# Reshaping an antibody Fv against holo-[acyl-carrier-protein] synthase

The target was a bacterial holo-[acyl-carrier-protein] synthase, the enzyme that attaches the phosphopantetheine arm to acyl carrier protein. The binder was an antibody Fv, a heavy variable domain (H:) paired with a light one (L:). Structures and rankings alike were computed, and no binding was measured in an assay.

Target sequence: MIHGIGIDMVAVSRMRDNIDQYGNNFASKILNDHELKEYESVSSPAHYLAKHFAAKEALTKALGTGFRDGISLKNISIHHETSGQPRIVCDGKTREIMSSIGIVSCHLSLSDEKDYAYACVVLEKTHAAGH

Starting Fv: VH: QVQLQESGPGLVKPSETLSLTCTVSGSSLNSYGVHWVRQPPGKGLEGLGVIRASGNRYYNSALMSRVTISKDNSKSQVSLKMSSLTAADTAVYYCARFNLGRGEAVWGQGTTVTVSS VL: DIQMTQSPSSLSASLGDRVTISCSASQGIYDFLNWYQQKPDGTVKLLIYYSDNRFSGVPSRFSGSGSGTDYTLTISSLQPEDIATYYCQQDFFSDWTFGGGTKLEIK

Computed backbone of the complex, before any changes:
């Protein structure tokens, strides 16, 4: 049963402009420590940030919460399978909230072009048999 | 050190176009963006828009049909043009430039614009 | 457009008091929230950026906190020179949106 769908699109130039304006402080507001380590070696920092930000935003839209009640950019991570397929990994308060509402599956699709990154998240939940 | 100075007419008639200039010294316009902000008498600060180092422009959505921001790198100048002026456009106009990665946050001293017939 | 709601609109406090000013955004702004001080002569200065980073040269009695949509500026011990109007401002969507301001007076 689908709980929600979230879609987000991020202009790469907005990420580039903010990297230029704020330096390392900008990336550290979006990325957790694991992602920051990866970020240091990517060929396009602006595309990396755009994809990760779009994915995290799409997740909060699919949840219907936004970044509230302990759901933060830092407790959402974008990981890649050995195939290269991206997936979302949540921890902390975000994981607790997702579990409490019965989310059992999170599907992520990412795409980017020269100018934009796009993310789509679909959340599935159980039928709440104990209602 | 970075300094900004606004310049332009102090008195403008309704329906005319306002043209202001922000002169930037001590830093290249290719490095960081410049914001325009205004403050009507007795009221709060209102952002008008920004031109980024990339040349990308972002405007206040309520004003975007009337506002154009441009830059001239060779003169180290950023311009604000605002068309179709009314008395509600009377304000102090500031330019501002931030480079927080280098600990810089600079406002111009502001220029007063009065829109009156 | 993101609306920034600031409260209170004015505040009167005694020297040495702890002062708290609140700012709320109409949607999440991802800690891209700045605080400014405008002195009575019109001079505007940055106090706090990225929600909780004190700008260089700002006294340690100023601090910021918050996340998501709700942010706070705190003055831990009010000084005479803190008479000013304070503005919050979002900086996520490339053009700046300001709160309505909080005029701070010392009684």
């Amino acid at each position: 049963m689908i709980h929600g769908i979230g879609i987000d699109m991020v202009a790469v130039s907005r990420m580039r402009d903010n990297i230029d304006q704020y330096g390392n402080n900008f990336a550290s507001k979006i990325l957790n420590d694991h992602e920051l380590k990866e970020y240091e070696s990517v060929s396009s920092p602006a595309h990396y940030l755009a994809k990760h930000f779009a994915a995290k935003e799409a997740l909060t839209k699919a949840l219907g919460t936004g970044f509230r009640d302990g759901i933060s950019l830092k407790n959402i991570s974008i990981h890649h399978e050995t195939s290269g397929q991206p997936r979302i990994v949540c921890d902390g308060k975000t994981r607790e909230i997702m579990s409490s509402i019965g989310i059992v599956s999170c599907h992520l699709s990412l795409s980017d072009e020269k100018d934009y990154a796009y993310a789509c998240v679909v959340l599935e939940k159980t039928h709440a048999a104990g209602h | 050190q970075v300094q900004l100075q606004e310049s332009g007419p102090g008195l403008v008639k309704p329906s005319e176009t306002l043209s202001l200039t922000c002169t930037v010294s001590g830093s290249s316009l290719n490095s960081y963006g410049v914001h325009w902000v205004r403050q009507p008498p007795g009221k709060g600060l209102e952002g008008l828009g920004v031109i980024r180092a990339s040349g990308n422009r972002y405007y206040n959505s309520a004003l975007m049909s009337r506002v154009t921001i441009s830059k001239d790198n060779s003169k180290s100048q950023v311009s604000l043009k605002m068309s179709s002026l009314t008395a509600a456009d009377t304000a102090v106009y500031y330019c501002a430039r931030f480079n927080l990665g280098r600990g810089e946050a600079v406002w111009g001293q502001g220029t007063t614009v009065t829109v009156s017939s | 457009d993101i609306q920034m709601t600031q409260s209170p609109s004015s505040l009167s406090a005694s020297l040495g008091d702890r002062v708290t000013i609140s700012c709320s955004a109409s949607q999440g702004i991802y800690d891209f929230l700045n605080w400014y001080q405008q002195k009575p002569d019109g001079t505007v200065k940055l106090l706090i950026y990225y929600s909780d980073n004190r700008f260089s040269g700002v006294p340690s009695r100023f601090s910021g906190s918050g996340s998501g949509t709700d942010y706070t500026l705190t003055i831990s011990s009010l000084q005479p020179e803190d008479i000013a109007t304070y503005y919050c401002q979002q900086d996520f969507f490339s053009d700046w949106t300001f709160g309505g301001g909080t005029k701070l007076e010392i009684k």

Residues are numbered sequentially along each chain. The site on the target was mostly helical. Acidic D17 and D20 lay near polar Q21, while Y22, F26 and F53 offered aromatic surface, with basic K29 close by.

In the starting model, the heavy chain covered the acidic side. H:R52, H:S54 and H:N56 in CDR-H2 met the target's D17, and H:L100 in CDR-H3 packed against Y22 while its backbone hydrogen-bonded with that of Q21. The light chain covered the greasier side: L:Y30 and L:F32 in CDR-L1, L:Y50 in CDR-L2, and L:D91 and L:F92 in CDR-L3. Each mutant below was compared with the incumbent, the best design up to that point.

## H:S54→T, H:L100→Y and H:G101→L

This mutant ranked lower than the starting design, which stayed the incumbent. H:S54 had hydrogen-bonded to the target's D17, H:L100 had packed on Y22, and H:G101 had only grazed Q21 and Y22. The mutant's own pose was too uncertain to read new contacts from. One possible reason is bulk, since all three substitutions enlarged side chains at or near the contact surface.

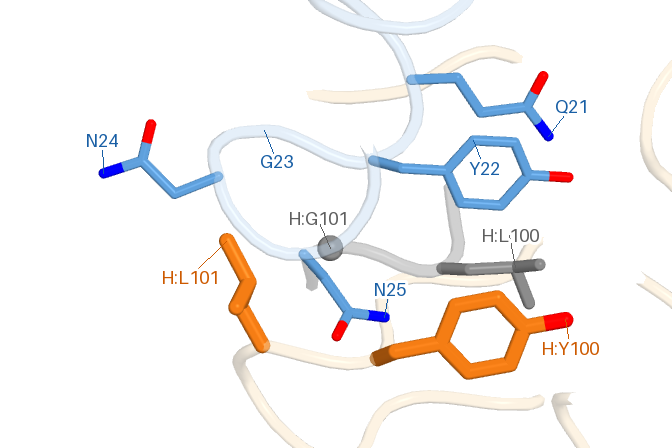
H:L100→Y and H:G101→L near the target's Q21 and Y22, with old side chains in gray, new ones in orange and target residues in blue. Here and below, any dashes link polar atoms that lie close in one sampled model; a bond that most other predictions lack is treated as absent in the text.

## H:R52→F, L:D31→Y and L:Y49→H

Again the mutant ranked lower, and the incumbent was kept. H:R52 had packed on the target's D17 and hydrogen-bonded to Q21, L:D31 had packed on K29, and the framework residue L:Y49 had made slight contact with N25. No dependable arrangement emerged for the replacements. The likely cost was charge: an arginine facing an acid and an aspartate facing a lysine both became neutral aromatics.

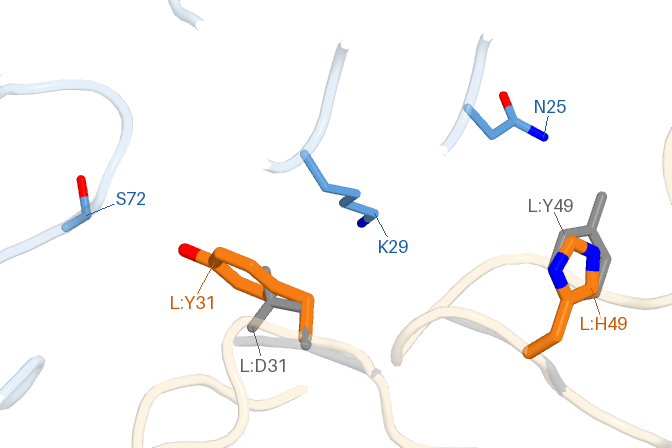
L:D31→Y and L:Y49→H near the target's N25, K29 and S72, with the mutant laid onto the earlier design's pose.

## H:G33→S

This single substitution in CDR-H1 ranked higher and became the incumbent. H:G33 had made no steady contact, and H:S33 itself only brushed the target's Q21. The clearer gains were in CDR-H3, where the side chain of H:N99 hydrogen-bonded to the backbone of D20 and packed on Q21, and H:G101 formed a backbone-to-backbone hydrogen bond with Q21. A small polar side chain plausibly suits polar Q21, but the contacts do not show how it led to the changes in CDR-H3.

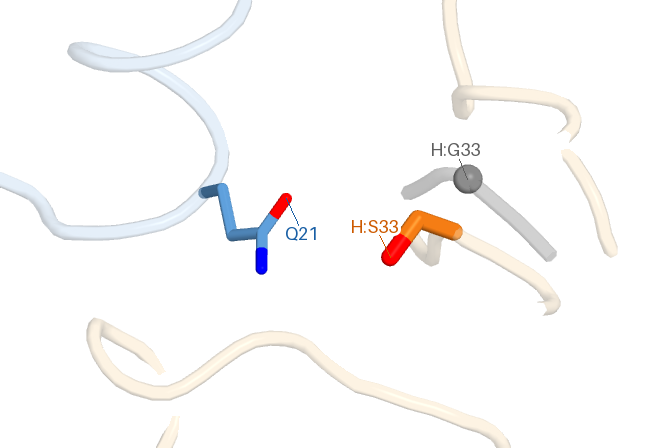
H:G33→S beside the target's Q21.

## H:S33→M, L:Y30→P and L:Y49→I

The mutant ranked about level with the incumbent, which was retained. H:M33 packed on the target's Q21, where H:S33 had just brushed it. L:P30 kept the packing of L:Y30 on F67 and L73 but lost F53 and the hydrogen bond to E57, and L:I49 lost its slight contact with N25. Elsewhere, L:F92 packed on E57 and F67 and the backbone of L:S26 hydrogen-bonded to R68, while H:R52 and H:N99 lost contacts with Q21 and D20. Gains and losses may simply have offset each other.

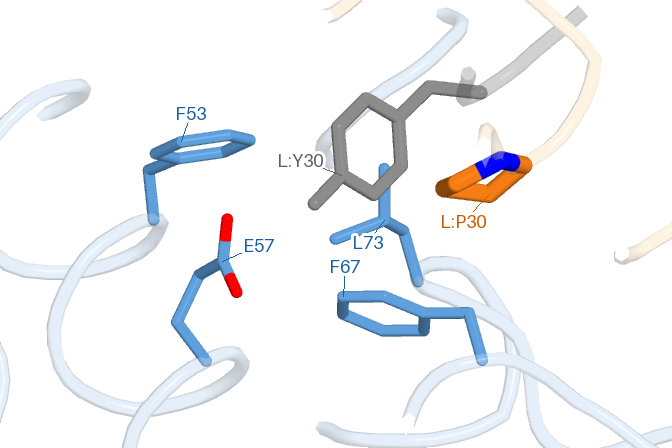
L:Y30→P near the target's F53, E57, F67 and L73.

## H:S33→K

Lysine at the same CDR-H1 position ranked far lower, so serine stayed. The incumbent's H:S33 lightly touched the target's Q21, but the lysine mutant gave no pose firm enough to interpret. Methionine, also long, had been tolerated here in company, so the added positive charge is a likelier culprit than length alone.

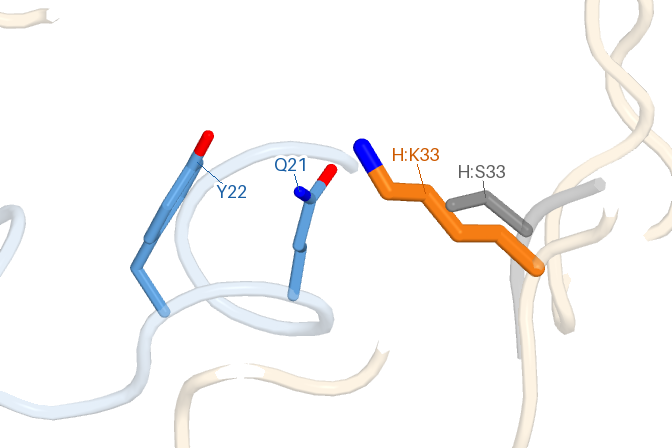
H:S33→K near the target's Q21 and Y22.

## L:F92→H

This mutant ranked lower and was not carried forward. In CDR-L3, L:F92 had packed on the target's F26 and F53. L:H92 gave up both and instead hydrogen-bonded to R14, through its side chain and its backbone. Packing by H:N99 on Q21 and by L:F32 on K29 also disappeared. The more polar ring probably suited this aromatic patch less well, and the new hydrogen bonds did not make up the difference in the predicted ranking.

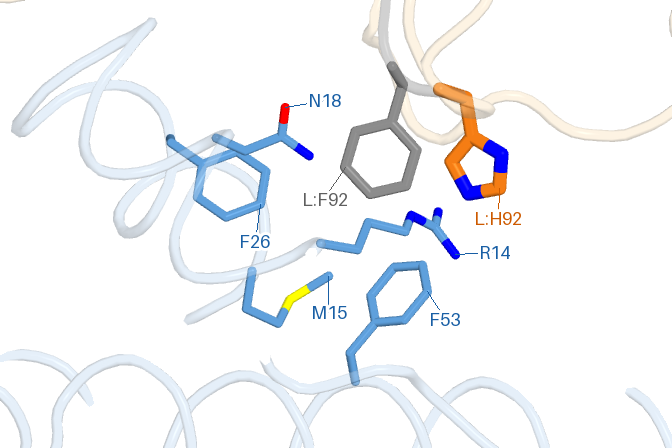
L:F92→H near the target's R14, F26 and F53.

## H:G101→A

Here the ranking barely moved, and the incumbent stayed. In CDR-H3, H:A101 preserved the backbone-to-backbone hydrogen bond that H:G101 had made with the target's Q21, and it also packed on Y22. Against that, H:N99 no longer packed on Q21. The added methyl group is small, which may be why its effect was small too.

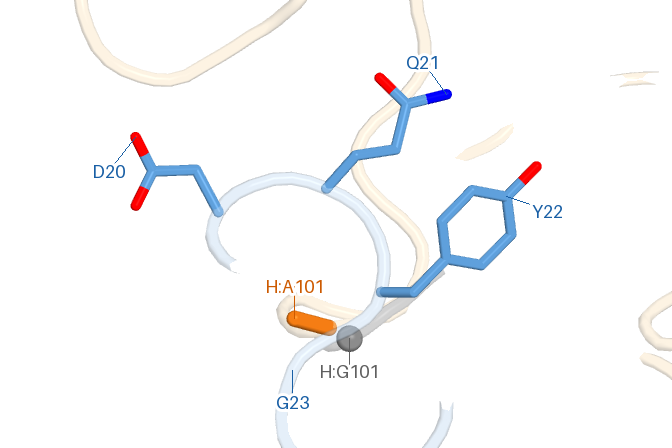
H:G101→A near the target's D20, Q21 and Y22.

## H:N99→R, H:G101→A and L:F32→L

Together these substitutions ranked higher, and the mutant became the incumbent. H:R99 kept the side-chain hydrogen bond to the backbone of the target's D20 and now packed on D20 rather than Q21. H:A101 made the same contacts as in the previous mutant. L:L32 packed on Y22 and F26, whereas L:F32 had packed on F26 and K29. L:N34 gained a hydrogen bond to Y22 and L:Y50 packed on F26, though H:R52 lost its hydrogen bond to Q21. Because alanine alone had changed little, the gain probably needed arginine, leucine or both. A positive charge beside acidic D20 is a plausible contributor.

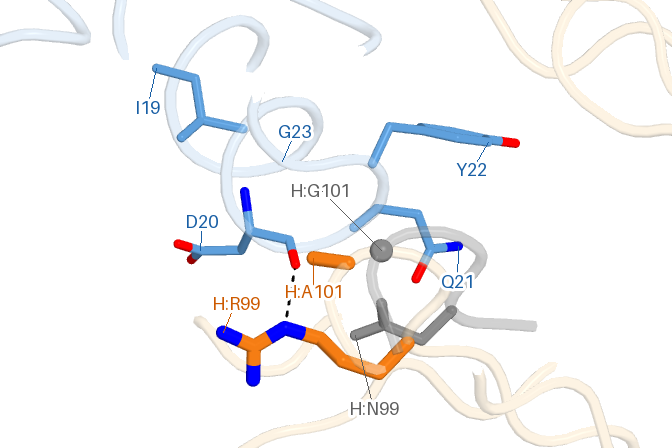
H:N99→R and H:G101→A near the target's D20, Q21 and Y22.

## H:R52→H, H:L100→F and L:L32→M

This combination ranked far lower, leaving the incumbent in place. H:H52 still packed on the target's D17. H:F100 kept its packing on Y22 but lost the backbone hydrogen bond with Q21, and L:M32 held F26 but not Y22. The whole binder also shifted in the model, and H:A101 and L:N34 lost their contacts with Q21 and Y22. With three substitutions and a moved pose, the contacts cannot say which change was responsible.

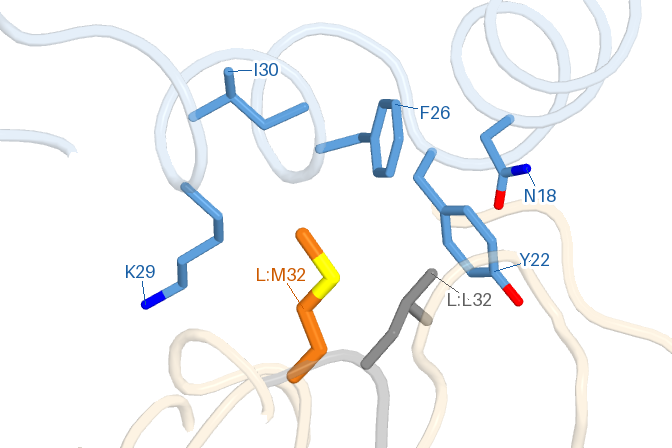
L:L32→M near the target's Y22, F26 and K29.

## H:L100→I, L:I29→V and L:Y50→N

The mutant ranked higher and became the new incumbent. H:I100 reproduced the contacts of H:L100, with packing on the target's Y22 and a backbone hydrogen bond with Q21. L:I29 had made no steady contact, and neither did L:V29. In CDR-L2, L:N50 kept the packing of L:Y50 on Y22 and N25, gave up F26 and K29 as packing partners, and hydrogen-bonded to K29 through its backbone. L:F92 also picked up packing on M15. A compact polar side chain may suit the surface around N25, but the three substitutions were never separated.

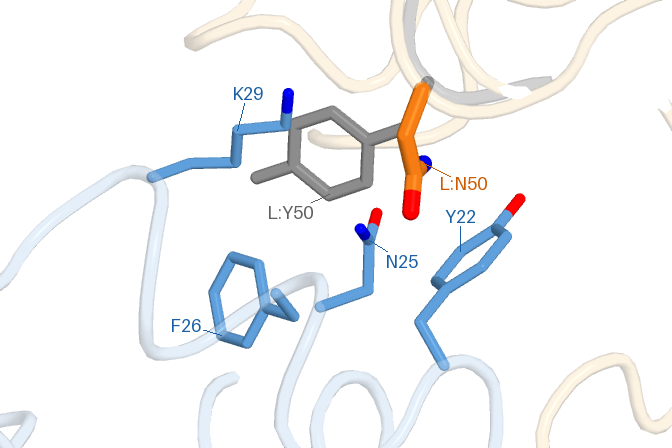
L:Y50→N near the target's Y22, N25, F26 and K29.

## H:A101→N, L:D31→Q and L:F93→K

Ranked far lower, this mutant was set aside. H:N101 retained the contacts of H:A101 with the target's Q21 and Y22, and its side chain added a hydrogen bond to the backbone of D20. L:Q31 still packed on K29 but lost the salt bridge that L:D31 had made there. L:K93, like L:F93, only skimmed R14. Hydrogen bonds from H:S33 to Q21 and from H:N56 to D17 were lost as well, as was packing of L:L32 on Y22. The missing salt bridge may be part of the cost, since glutamine carries no charge.

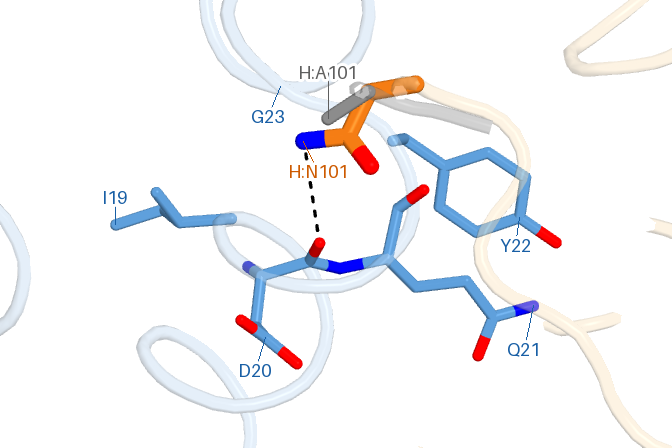
H:A101→N near the target's D20, Q21 and Y22.

## H:R52→Y, L:L32→G and L:F92→Y

The incumbent survived again, as this mutant ranked far lower. H:R52 had packed on the target's D17, L:L32 on N18, Y22 and F26, and L:F92 on M15, F26 and F53. The model of the mutant was too unsure to show what replaced them. Glycine has no side chain to fill the space leucine had occupied, a likely though unisolated weakness.

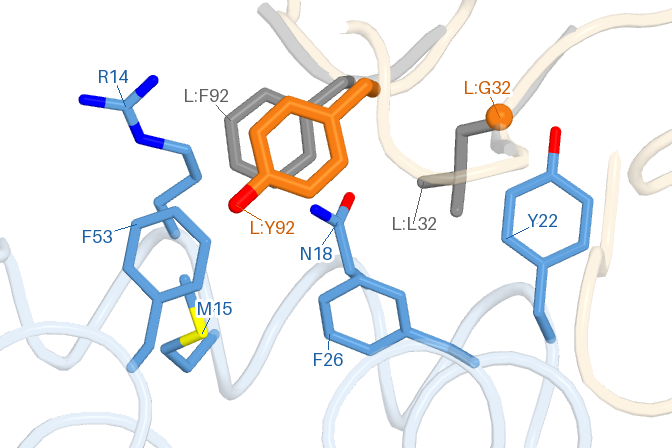
L:L32→G and L:F92→Y near the target's M15, Y22, F26 and F53, with the mutant laid onto the earlier design's pose.

## H:R99→Y

On its own, this CDR-H3 substitution ranked lower, and arginine was kept. H:R99 had packed on the target's D20, hydrogen-bonded to that residue's backbone through its side chain, and hydrogen-bonded to Q21 through its own backbone. H:Y99 packed on D20 and Q21 but made neither hydrogen bond. Their loss probably outweighed the extra packing.

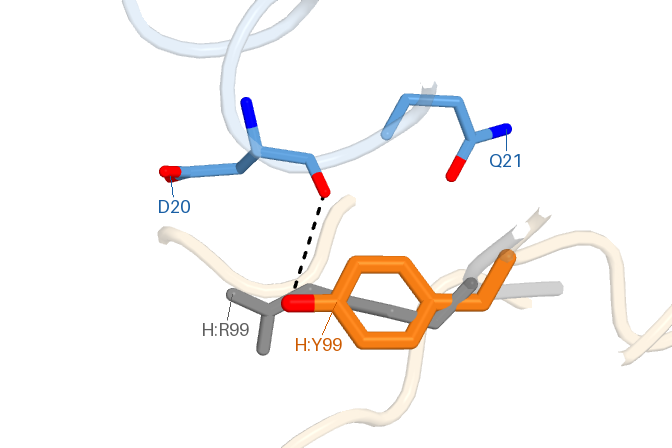
H:R99→Y near the target's D20 and Q21.

## L:L32→Q, L:N50→H and L:D91→G

This light-chain mutant ranked far lower, and the incumbent held. L:L32 had packed on the target's N18, Y22 and F26, L:N50 on Y22 and N25, and L:D91 had both packed on and hydrogen-bonded to Y22. No replacement contacts could be trusted. Glycine at 91 removed a side chain that had engaged Y22, which may have contributed.

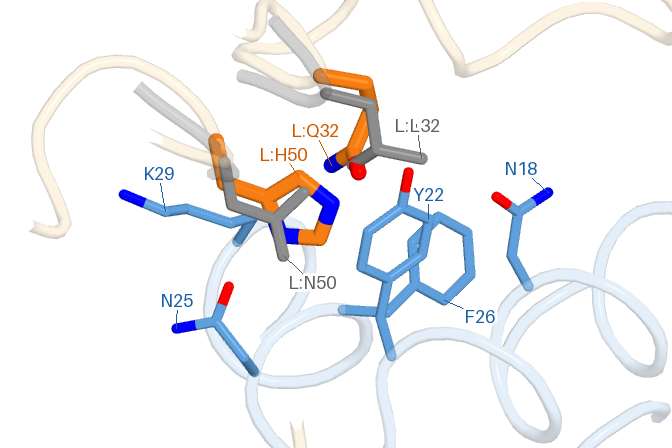
L:L32→Q and L:N50→H near the target's Y22, N25, F26 and K29.

## L:N34→A

One substitution in CDR-L1 was enough to rank far lower, so asparagine remained. L:N34 had hydrogen-bonded to the target's Y22, and L:A34 made no steady contact. Across the interface, H:R99 lost D20 and H:I100 lost its backbone hydrogen bond with Q21. New contacts from H:R52 and H:F98 to Q21, and from H:N56 to D17, did not rescue the ranking. Alanine's side chain cannot hydrogen-bond, which probably explains at least the loss at Y22.

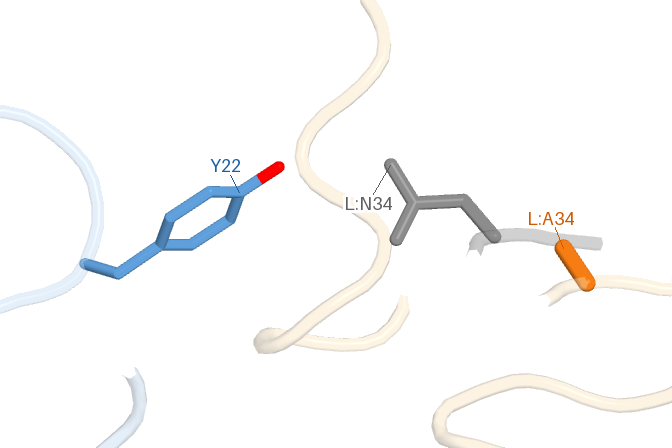
L:N34→A beside the target's Y22.

## H:R52→P, L:F92→Y and L:F93→Q

This mutant ranked far lower too, and nothing was carried forward. H:P52 scarcely reached the target's D17, on which H:R52 had packed. L:Y92 held F53 but lost M15 and F26, and L:Q93 lost the faint contact with R14. H:N56 lost its hydrogen bond to D17, while L:L32 and L:N50 lost packing on Y22 and N25 respectively. Replacing arginine with uncharged proline removed a favorable charge beside D17, one likely part of the drop.

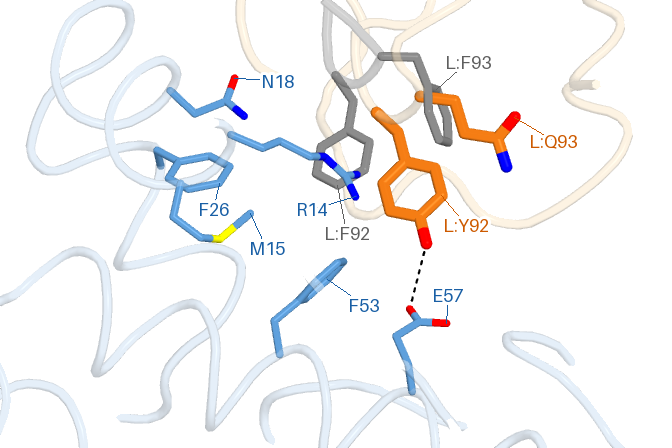
L:F92→Y and L:F93→Q near the target's R14, M15, F26 and F53.

## H:I100→V, L:L32→F and L:F92→D

The last mutant ranked far lower, and the incumbent stood. H:V100 matched the contacts of H:I100 with the target's Q21 and Y22. L:F32 kept F26 but exchanged N18 and Y22 for K29. L:D92 lost all the packing of L:F92, keeping only a backbone hydrogen bond to R14, although neighboring L:F93 moved onto F26 and F53. H:Y58 lost its hydrogen bond to D17, and L:D31 its salt bridge with K29. A charged aspartate was probably a poor substitute for phenylalanine on this greasy patch.

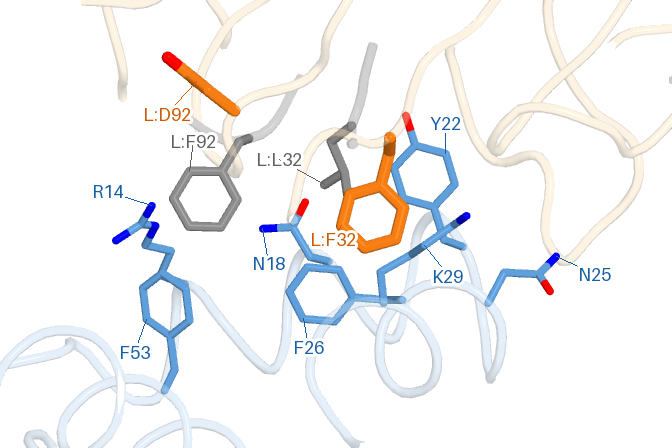
L:L32→F and L:F92→D near the target's R14, Y22, F26 and F53.

## The final design

The best design was the mutant that introduced H:I100, L:V29 and L:N50, built on the earlier H:S33, H:R99, H:A101 and L:L32. It ranked far higher than the starting Fv, and its interface was predicted with confidence.

Final Fv: VH: QVQLQESGPGLVKPSETLSLTCTVSGSSLNSYSVHWVRQPPGKGLEGLGVIRASGNRYYNSALMSRVTISKDNSKSQVSLKMSSLTAADTAVYYCARFRIARGEAVWGQGTTVTVSS VL: DIQMTQSPSSLSASLGDRVTISCSASQGVYDLLNWYQQKPDGTVKLLIYNSDNRFSGVPSRFSGSGSGTDYTLTISSLQPEDIATYYCQQDFFSDWTFGGGTKLEIK

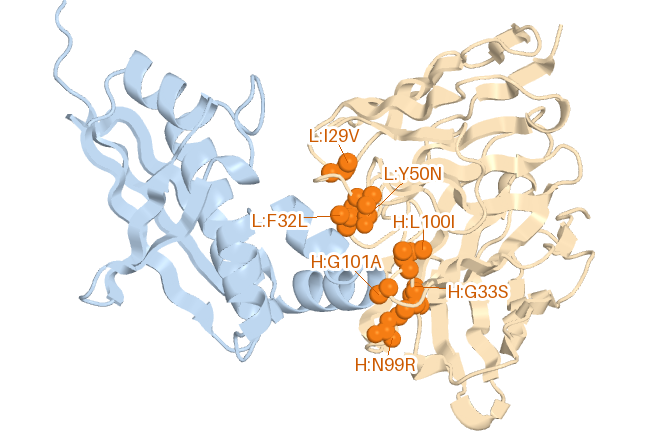
The whole final complex, with the target in pale blue, the binder in pale orange and the side chains that differ from the start as orange spheres.

## What this target wants from a binder

Against the target's acidic D17 and D20, the predictions favor a heavy chain with positive and hydrogen-bonding side chains. H:R99 has the clearest support, because tyrosine alone ranked lower there. Arginine also looks preferable at H:52, where phenylalanine, histidine, tyrosine and proline all appeared in lower-ranked mutants, though always in company. H:S54 and H:N56 hydrogen-bonded to D17 in the final model, but neither was tested alone.

Near Q21, a small polar residue at H:33 is favored over glycine, and lysine is best avoided. Position H:101 accepted glycine or alanine about equally. At H:100, leucine and isoleucine served in incumbents, while tyrosine, phenylalanine and valine came only in lower-ranked combinations. Valine kept the same contacts, so contacts alone do not settle that choice.

On the light chain, L:N34 should keep a side chain able to hydrogen-bond to Y22. L:F92 should stay aromatic and greasy: histidine alone ranked lower, and tyrosine and aspartate fared badly in combinations. Leucine at L:32 and asparagine at L:50 belonged to the best design, but their individual worth remains unproven. An acid at L:31 is a sensible partner for K29, with the same caution. Overall, the predictions favor matching charge around D17, D20 and K29, keeping greasy packing over F26 and F53, and avoiding the loss of hydrogen bonds at Y22.